Client: A phenylalanine on one of the target's strands, close to an aspartate and a histidine, catches my eye. The target is a thioesterase domain-containing protein from Bacteroidales, possibly just one domain of it.

Target sequence: MEIKPETFKATLPVQIRFNDIDALGHINNNVYFSFFDLGKTNYFEVIKPASVSWIEGMIVLAHIDVDFFSPIYYKEKIVVDTKITKLGDKSGVFLQQIRSVKNDEVKCRCESVFVTYDADTQSSMRIPDVWRSVISKYEGVEL

Starting 78-residue minibinder: GRLTYSDIERLAADKVRREYPDIPYDEMEIFIQPAGVSRDGRRRTFFVTVNLYLYDRRGLVLRAVELYLFPFVDDDDQ

In silico complex, binder last:
């Protein structure tokens, strides 16, 4: 299987715990989702300027789509790579992967669609201009 | 009518098959969470999450898709 190369700027080391693995020594599927969530949280912390406040609950996920290429074993040193590849009017796309540090092997790749959400009106909202600017500047492309 | 959790599960599966016919899967897993009830108690809202898993010959996951169905509404008006 040929895995398309992707370049990422945001990288987060994550720790595999004994209870994260099944009887065969493979990471449980739900643990992958947790790692991707940590990557998203880290992404926003890395890119936010000091003058910008992120509002908790302002992003909701529409769906998450994970392709698994090889299992992750206990004691493997892994990172979560995260970037945003697309911004629409009210939505965007994260591209993420879990990568083994030792050999740069991509273990799985995840695409998730998010929607910006206004909790006060309980409806989707346009991505704020400051967010669009910060994300596009970080990624080095106009999104 | 008043929907049972079994009814909601069936309706959610039908909705996913209709709206996402191109997602291959071997296993569908459905989670139903009560999300709210109207002031008069006649309208119930549920968050429904549907997971679709595709496995290889060894039983290892090849692909997982998680879908969020917002909001699933049961209206007791009928």
């Amino acid at each position: 299987m040929e895995i398309k190369p992707e370049t990422f700027k945001a990288t987060l080391p994550v720790q595999i715990r004994f209870n994260d693995i099944d009887a065969l020594g493979h990471i449980n599927n739900n643990v992958y989702f947790s790692f991707f969530d940590l990557g998203k949280t880290n992404y926003f912390e890395v890119i936010k300027p000091a003058s910008v406040s992120w509002i908790e609950g302002m992003i909701v996920l529409a769906h998450i789509d994970v392709d698994f290429f090889s299992p992750i074993y206990y004691k493997e040193k892994i990172v979560v790579d995260t970037k945003i590849t697309k911004l629409g009017d009210k939505s965007g796309v994260f591209l993420q992967q879990i990568r083994s540090v030792k050999n740069d092997e991509v273990k799985c790749r995840c695409e998730s669609v998010f929607v910006t959400y206004d909790a006060d009106t309980q409806s989707s909202m346009r991505i704020p201009d400051v967010w669009r600017s910060v994300i596009s500047k970080y990624e080095g492309v106009e999104l | 009518g008043r929907l049972t959790y079994s009814d909601i599960e069936r309706l959610a599966a039908d909705k996913v098959r209709r709206e996402y016919p191109d997602i291959p899967y071997d296993e569908m897993e459905i989670f139903i969470q009560p999300a709210g009830v109207s002031r008069d108690g006649r309208r119930r809202t549920f968050f429904v999450t549907v997971n679709l898993y595709l496995y290889d010959r060894r039983g290892l996951v090849l692909r997982a898709v998680e879908l969020y169905l917002f909001p699933f509404v049961d209206d007791d008006d009928q």

Consultant: That is the target's Phe68. The binder's third strand pairs with the target strand running from Ala62 to Phe68 through backbone hydrogen bonds. Every structure and outcome here is a prediction, with no measurements behind it.

Client: Would I regret ordering the binder with leucine in place of Val61 and asparagine in place of Val65?

Consultant: No, predicted binding improves, so both carry forward. Leu61, in a loop, keeps valine's contacts with target Asn29 and Phe68. On the third strand, Asn65 hydrogen-bonds to target Asp65, where valine only rested against it, plausibly a better match for a carboxylate. Binder Arg63 loses its salt bridge to that aspartate, while binder Tyr55 gains a hydrogen bond to target Asn29 and binder Leu60 meets target Pro71. Neither mutation can claim the credit alone.

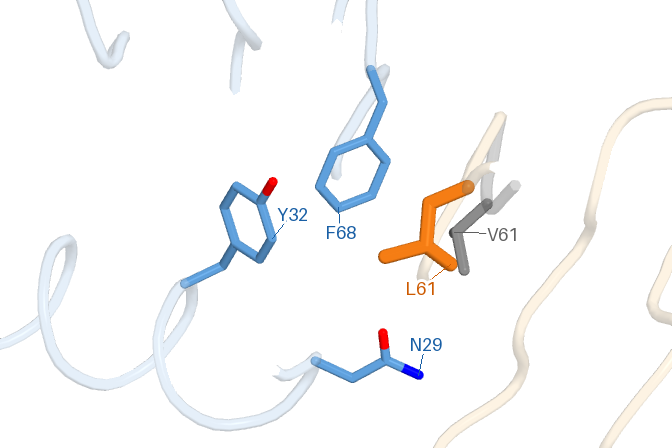
Leucine in place of Val61 near target Asn29, Tyr32 and Phe68, with the old side chain gray, the new one orange and target residues blue. In every panel, a dashed line is a polar contact in that particular model; the text counts only contacts that most of the models share.

Client: With leucine in place of Glu66, is binding stronger or weaker?

Consultant: Stronger, as modelled, and this becomes the best design so far. Leucine keeps the backbone hydrogen bond to target Ile64 and the contact with target Phe33, and now also nestles against Ile64. That greasy patch probably prefers hydrocarbon to a charge.

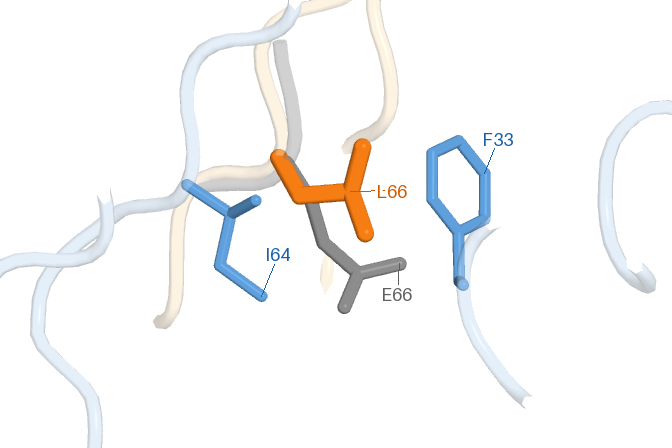
Leucine in place of Glu66, with target Phe33 and Ile64.

Client: What is the net effect of arginine in place of Leu67 and valine in place of Tyr68?

Consultant: A large predicted gain, and both are kept. Leu67 only grazed target Ala62 and His63; arginine lies against His63 and forms a salt bridge with target Asp65. Val68 gives up tyrosine's contact with target Ile64 but still touches target Leu61 and Ala62, keeping the backbone bond to Ala62. Binder Tyr20 now engages target His63 and binder Leu60 reaches target His26, though binder Ala64 leaves target Phe33. The charge pairing may help, but both mutations arrive together.

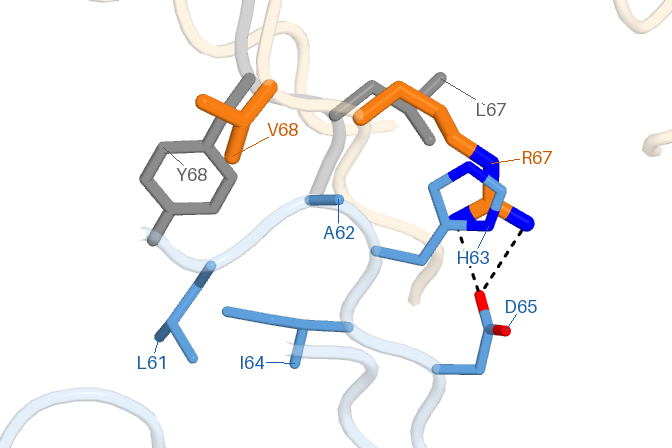
Arginine in place of Leu67 and valine in place of Tyr68, with target Leu61 through Asp65.

Client: Is it fair to say that asparagine in place of Tyr20 outperforms the best design so far?

Consultant: No, computed binding is on par, so tyrosine stays. This loop residue leans on target His63 and hydrogen-bonds to it, while asparagine makes no lasting contact. Those interactions seem dispensable.

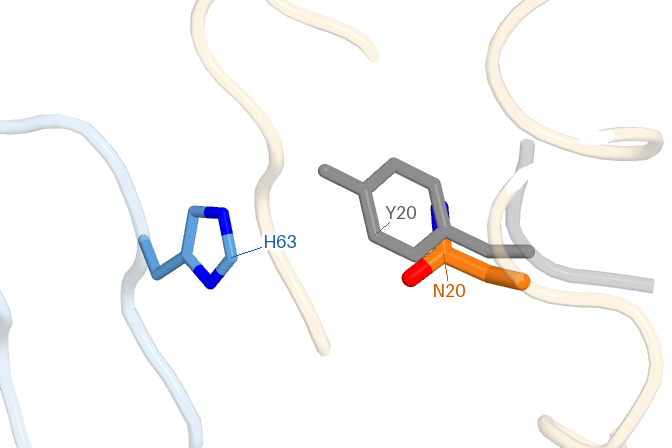
Asparagine in place of Tyr20, with target His63.

Client: Would isoleucine in place of the binder's Leu61 bind more weakly or more strongly?

Consultant: Far more weakly, the predictions say, with no reliable placement on the target. In the best design so far, leucine sits among target Asn29, Tyr32 and Phe68. Isoleucine is just as greasy but branches next to the backbone, so shape probably matters.

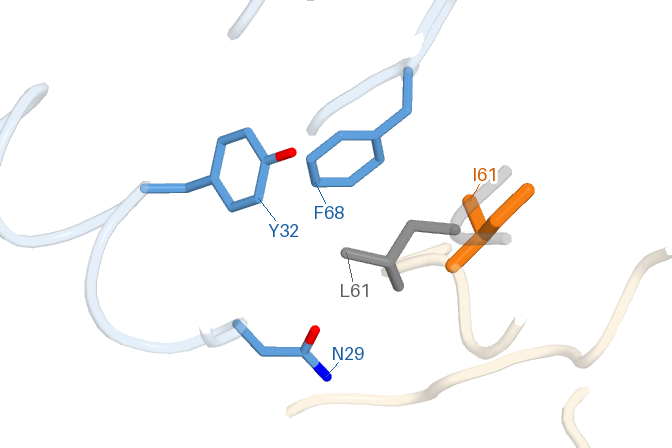
Isoleucine in place of Leu61, laid onto the earlier pose, with target Asn29, Tyr32 and Phe68.

Client: Would I regret ordering threonine in place of that same Leu61?

Consultant: Probably; predicted binding gets much worse, and the complex is again uncertain. Threonine is shorter and more polar, likely a poor partner for target Tyr32 and Phe68. It branches early too, but so did the starting valine, which had a defined pose, so branching may not be the whole explanation.

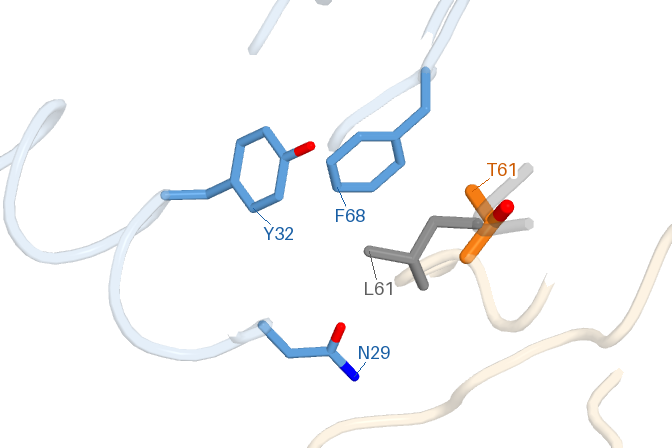
Threonine in place of Leu61, laid onto the earlier pose, with target Asn29, Tyr32 and Phe68.

Client: Stronger or weaker with phenylalanine in place of Arg67 and lysine in place of Phe70?

Consultant: Much weaker, as computed. Phe67 still touches target His63 but cannot form the salt bridge to target Asp65, and Lys70, in a loop, loses the old ring's contact with target Tyr117. Binder Arg63 takes over Asp65, binder Asn65 switches to His63, and binder Tyr20 lets go. Either mutation could be costly.

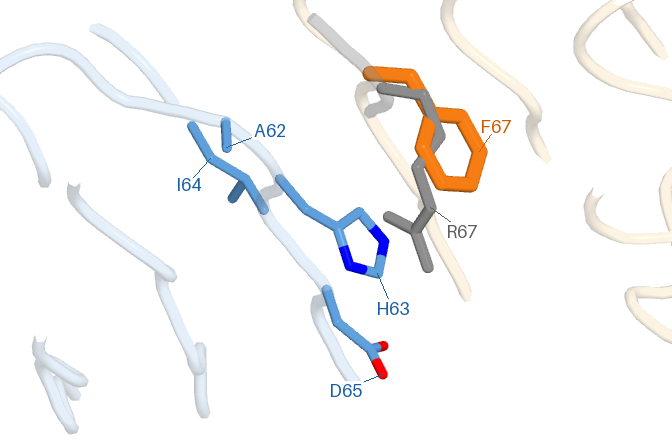
Phenylalanine in place of Arg67, with target Ala62, His63, Ile64 and Asp65.

Client: What is the net effect of glutamine in place of Tyr53 and histidine in place of Asn65?

Consultant: A net loss in predicted binding. Tyr53, on the second strand, covers target Asn29 and Phe33, whereas glutamine just brushes Asn29. His65 preserves the hydrogen bond to target Asp65 and adds some packing, while binder Leu60 leaves target His26. I suspect the missing aromatic ring, though it is not isolated here.

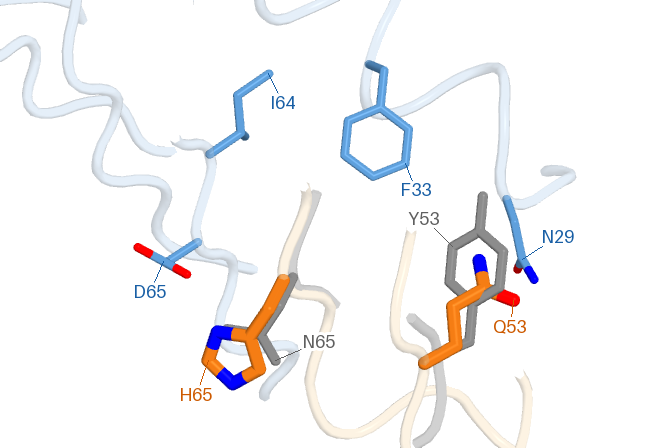
Glutamine in place of Tyr53 and histidine in place of Asn65, with target Asn29, Phe33, Ile64 and Asp65.

Client: Do arginine in place of Tyr20 and serine in place of Ala64 outperform the best design so far?

Consultant: No, the variant is predicted to fall far short. Arg20 loses hold of target His63. Ser64 keeps alanine's backbone bond to target Val66 and contact with target Phe68, and also touches Val66. But the binder shifts, breaking its contacts from Tyr53 to target Phe33, Leu60 to target His26 and Arg67 to target Asp65. Since losing Tyr20 was tolerated before, the new charge or a hydroxyl in greasy surroundings may be responsible.

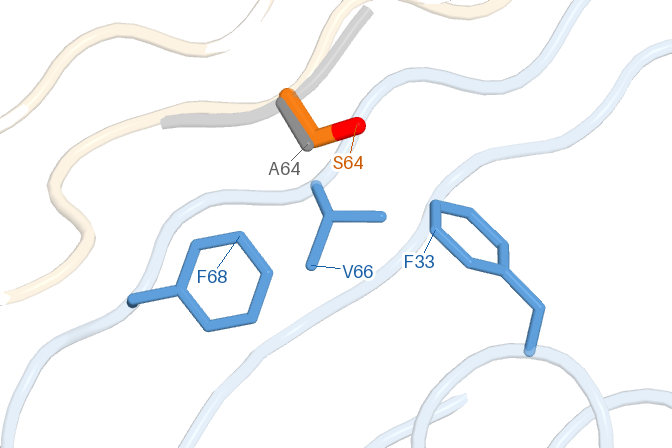
Serine in place of Ala64, with target Phe33, Val66 and Phe68.

Client: Would glutamate in place of Tyr53 and phenylalanine in place of Arg67 weaken binding or strengthen it?

Consultant: Weaken it greatly, in the prediction, which finds no dependable pose. The variant removes both the ring against target Phe33 and the charge paired with target Asp65, and their shares cannot be separated.

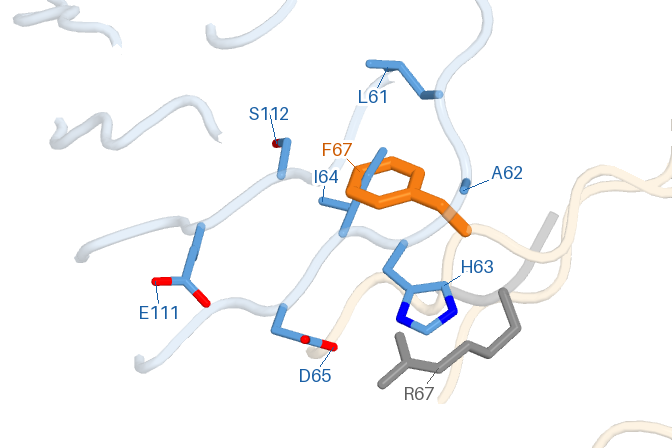
Phenylalanine in place of Arg67, laid onto the earlier pose, with target Leu61 through Asp65, Glu111 and Ser112.

Client: Is arginine in place of Tyr55 something I'd regret ordering?

Consultant: Probably; expected binding drops sharply and the binder has no convincing placement. Tyr55, on the second strand, hydrogen-bonds to target Asn29. Arginine can donate hydrogen bonds too, so the ring's shape or lack of charge may be what counts.

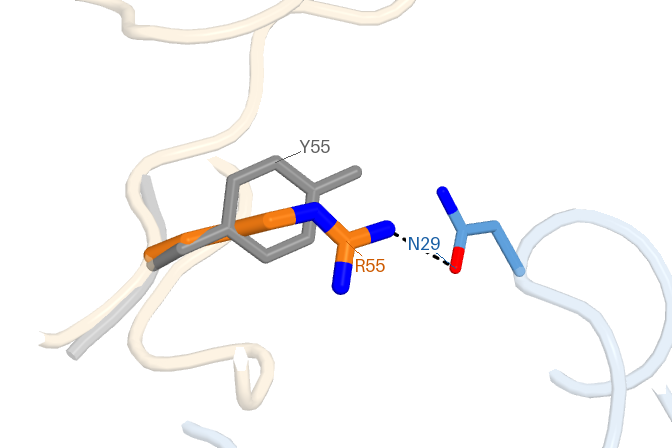
Arginine in place of Tyr55, with target Asn29.

Client: Stronger or weaker with isoleucine in place of Leu61 and asparagine in place of Arg67?

Consultant: Far weaker, as modelled, without a trustworthy pose. Asparagine cannot form the salt bridge to target Asp65, but isoleucine alone already upsets the fit at target Tyr32 and Phe68, so this says little about position 67.

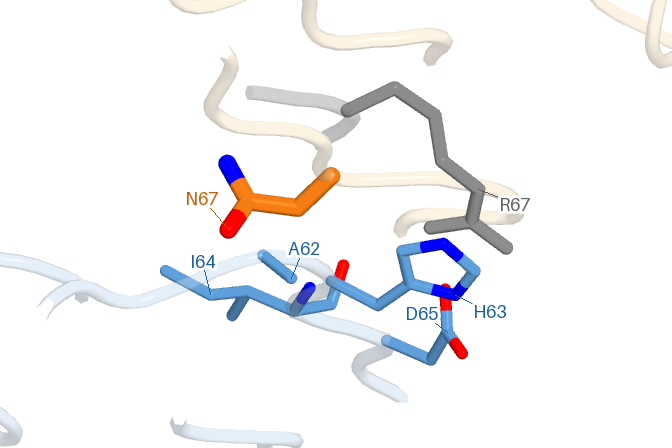
Asparagine in place of Arg67, laid onto the earlier pose, with target Ala62, His63, Ile64 and Asp65.

Client: What is the net effect of phenylalanine in place of Tyr20?

Consultant: Essentially none is predicted, and tyrosine remains. The ring still rests on target His63, but the hydrogen bond goes with the hydroxyl. As with asparagine here, that bond appears to add little.

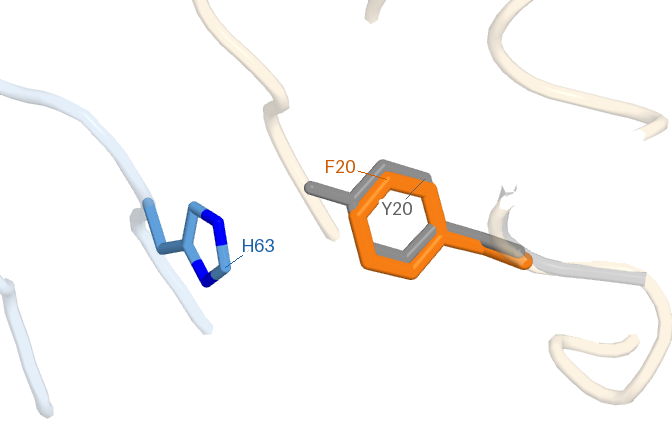
Phenylalanine in place of Tyr20, with target His63.

Client: Do methionine in place of Tyr53 and histidine in place of Leu62 beat the best design so far?

Consultant: No, computed binding is far worse and the pose is unresolved. Methionine lacks the flat ring that lay against target Asn29 and Phe33. Leu62 bonds to target Phe68 through its backbone, which histidine could also do, so the contacts don't reveal that mutation's role.

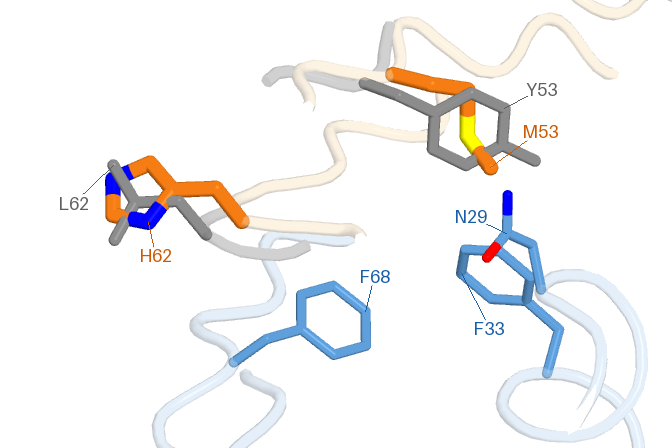
Methionine in place of Tyr53 and histidine in place of Leu62, with target Asn29, Phe33 and Phe68.

Client: Would valine in place of Arg67 bind more weakly or more strongly?

Consultant: More weakly, the model suggests. Valine keeps the contact with target His63 but loses the salt bridge to target Asp65. Again binder Arg63 moves to Asp65, binder Asn65 turns to His63, and binder Tyr20 disengages. This mutation stands alone, so it supports arginine's value here, and the replacement salt bridge apparently does not compensate.

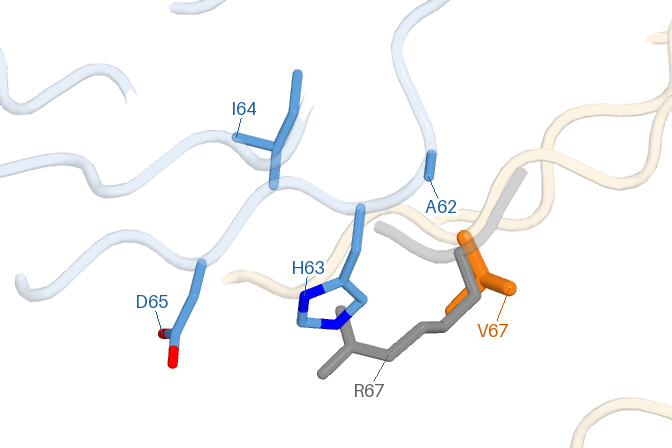
Valine in place of Arg67, with target Ala62, His63, Ile64 and Asp65.

Client: Would I regret isoleucine in place of Leu61 with glutamate in place of Arg67?

Consultant: Probably; predicted binding is much poorer, with no credible pose. Glutamate would put a negative charge near target Asp65, where arginine made a salt bridge. Repulsion is plausible, but isoleucine by itself already produces this outcome.

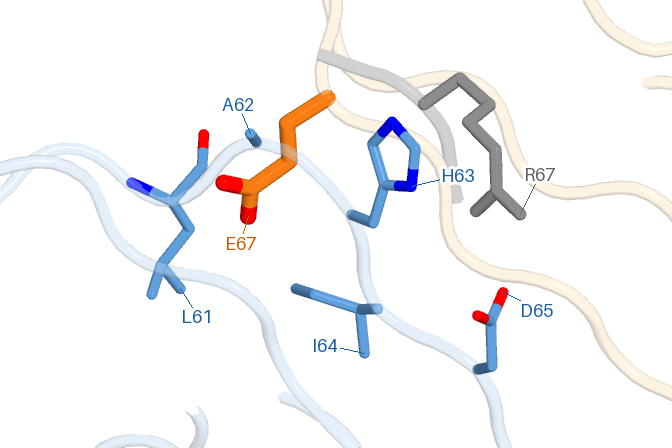
Glutamate in place of Arg67, laid onto the earlier pose, with target Leu61 through Asp65.

Client: Stronger or weaker with phenylalanine in place of Arg63 and asparagine in place of Val68?

Consultant: Much weaker, by prediction. In the best design so far, Arg63 forms a salt bridge with target Asp67; phenylalanine merely skims target Val66, Asp67 and Phe68. Asn68 retains valine's contacts and adds a hydrogen bond to the backbone of target Leu61. Binder Tyr20 leaves target His63, and binder Leu60 leaves target Pro71. The lost charge pair or a polar group on a nonpolar patch could explain the drop.

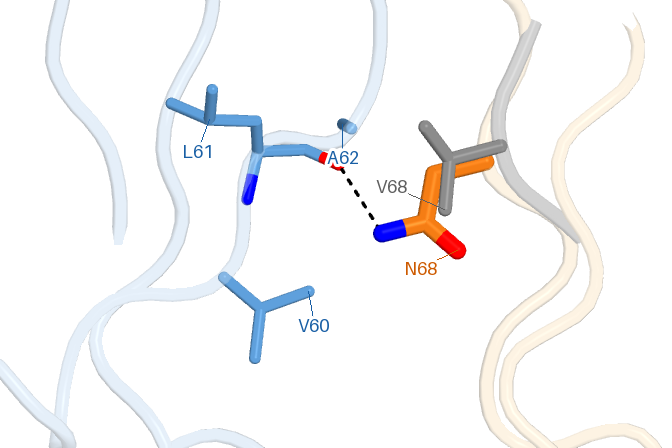
Asparagine in place of Val68, with target Val60, Leu61 and Ala62.

Client: What is the net effect of tyrosine in place of Ala64 and asparagine in place of Leu66?

Consultant: A predicted loss. Both backbone bonds survive, and Tyr64 spreads beyond target Phe68 to Phe33, Ile64 and Val66. Asn66 still touches target Ile64 but leaves Phe33. Binder Tyr53 and Tyr55 lose their target contacts, though binder Ala35 gains a backbone hydrogen bond to target Gln122. The bulky ring may crowd its neighbours, or asparagine may suit the greasy patch poorly.

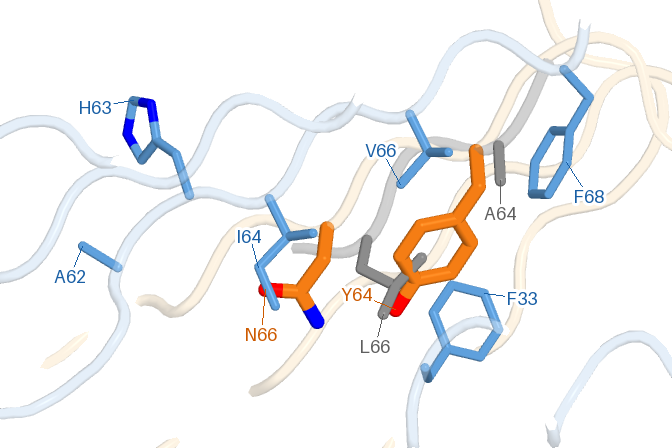
Tyrosine in place of Ala64 and asparagine in place of Leu66, with target Phe33, Ile64, Val66 and Phe68.

Client: Do alanine in place of Leu61 and glutamine in place of Leu62 outperform the best design so far?

Consultant: No, modelled binding is far worse, and the binder cannot be placed with confidence. Alanine is probably too small to span target Asn29, Tyr32 and Phe68. Glutamine could in principle keep the backbone bond to Phe68, and its own effect is unknown.

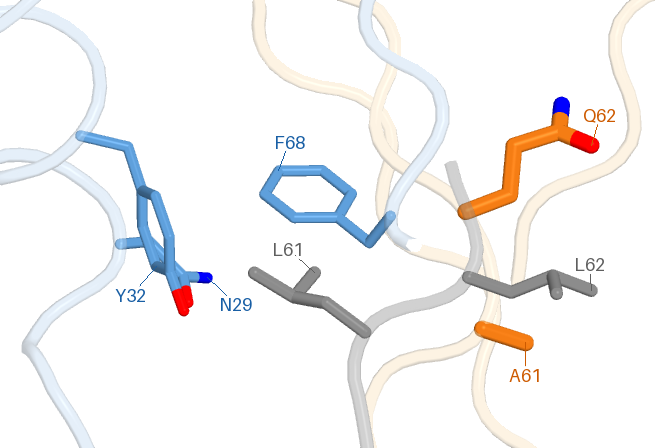
Alanine in place of Leu61 and glutamine in place of Leu62, laid onto the earlier pose, with target Asn29, Tyr32 and Phe68.

Client: Which design is best overall?

Consultant: The one combining binder Leu61, Asn65, Leu66, Arg67 and Val68. It is predicted to bind far better than the start, with a confidently modelled interface.

Final sequence: GRLTYSDIERLAADKVRREYPDIPYDEMEIFIQPAGVSRDGRRRTFFVTVNLYLYDRRGLLLRANLRVLFPFVDDDDQ

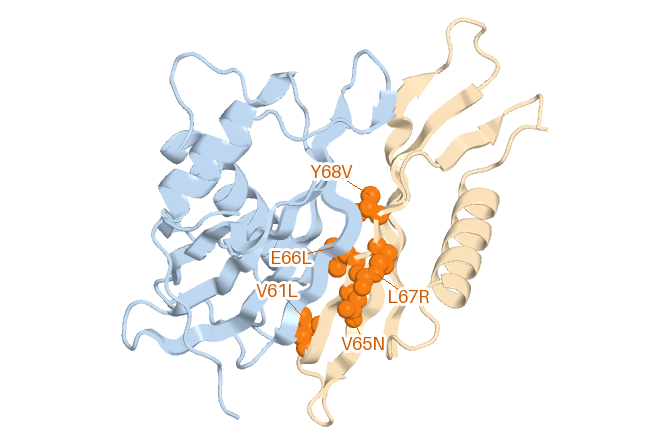
The final complex, with the target pale blue, the binder pale orange and side chains that differ from the start as orange spheres.

Client: So what does this target want from a binder?

Consultant: The predictions favor a strand whose positions 62, 64, 66 and 68 pair with the target's backbone. They favor leucine at binder position 61, against target Tyr32 and Phe68, and at 66, against target Phe33 and Ile64. On the strand's polar face, they favor Arg67 and Asn65 meeting target Asp65, with Arg63 meeting target Asp67. Binder Tyr55 belongs beside target Asn29.

Binder Tyr53, Leu62, Ala64, Val68 and Phe70 also look worth keeping, although, as with Arg63 and Asn65, the evidence comes from paired mutations. Position 20 tolerates asparagine or phenylalanine. The predictions argue against isoleucine or threonine at 61, arginine at 55, a negative charge at 66, and giving up the positive charge at 67.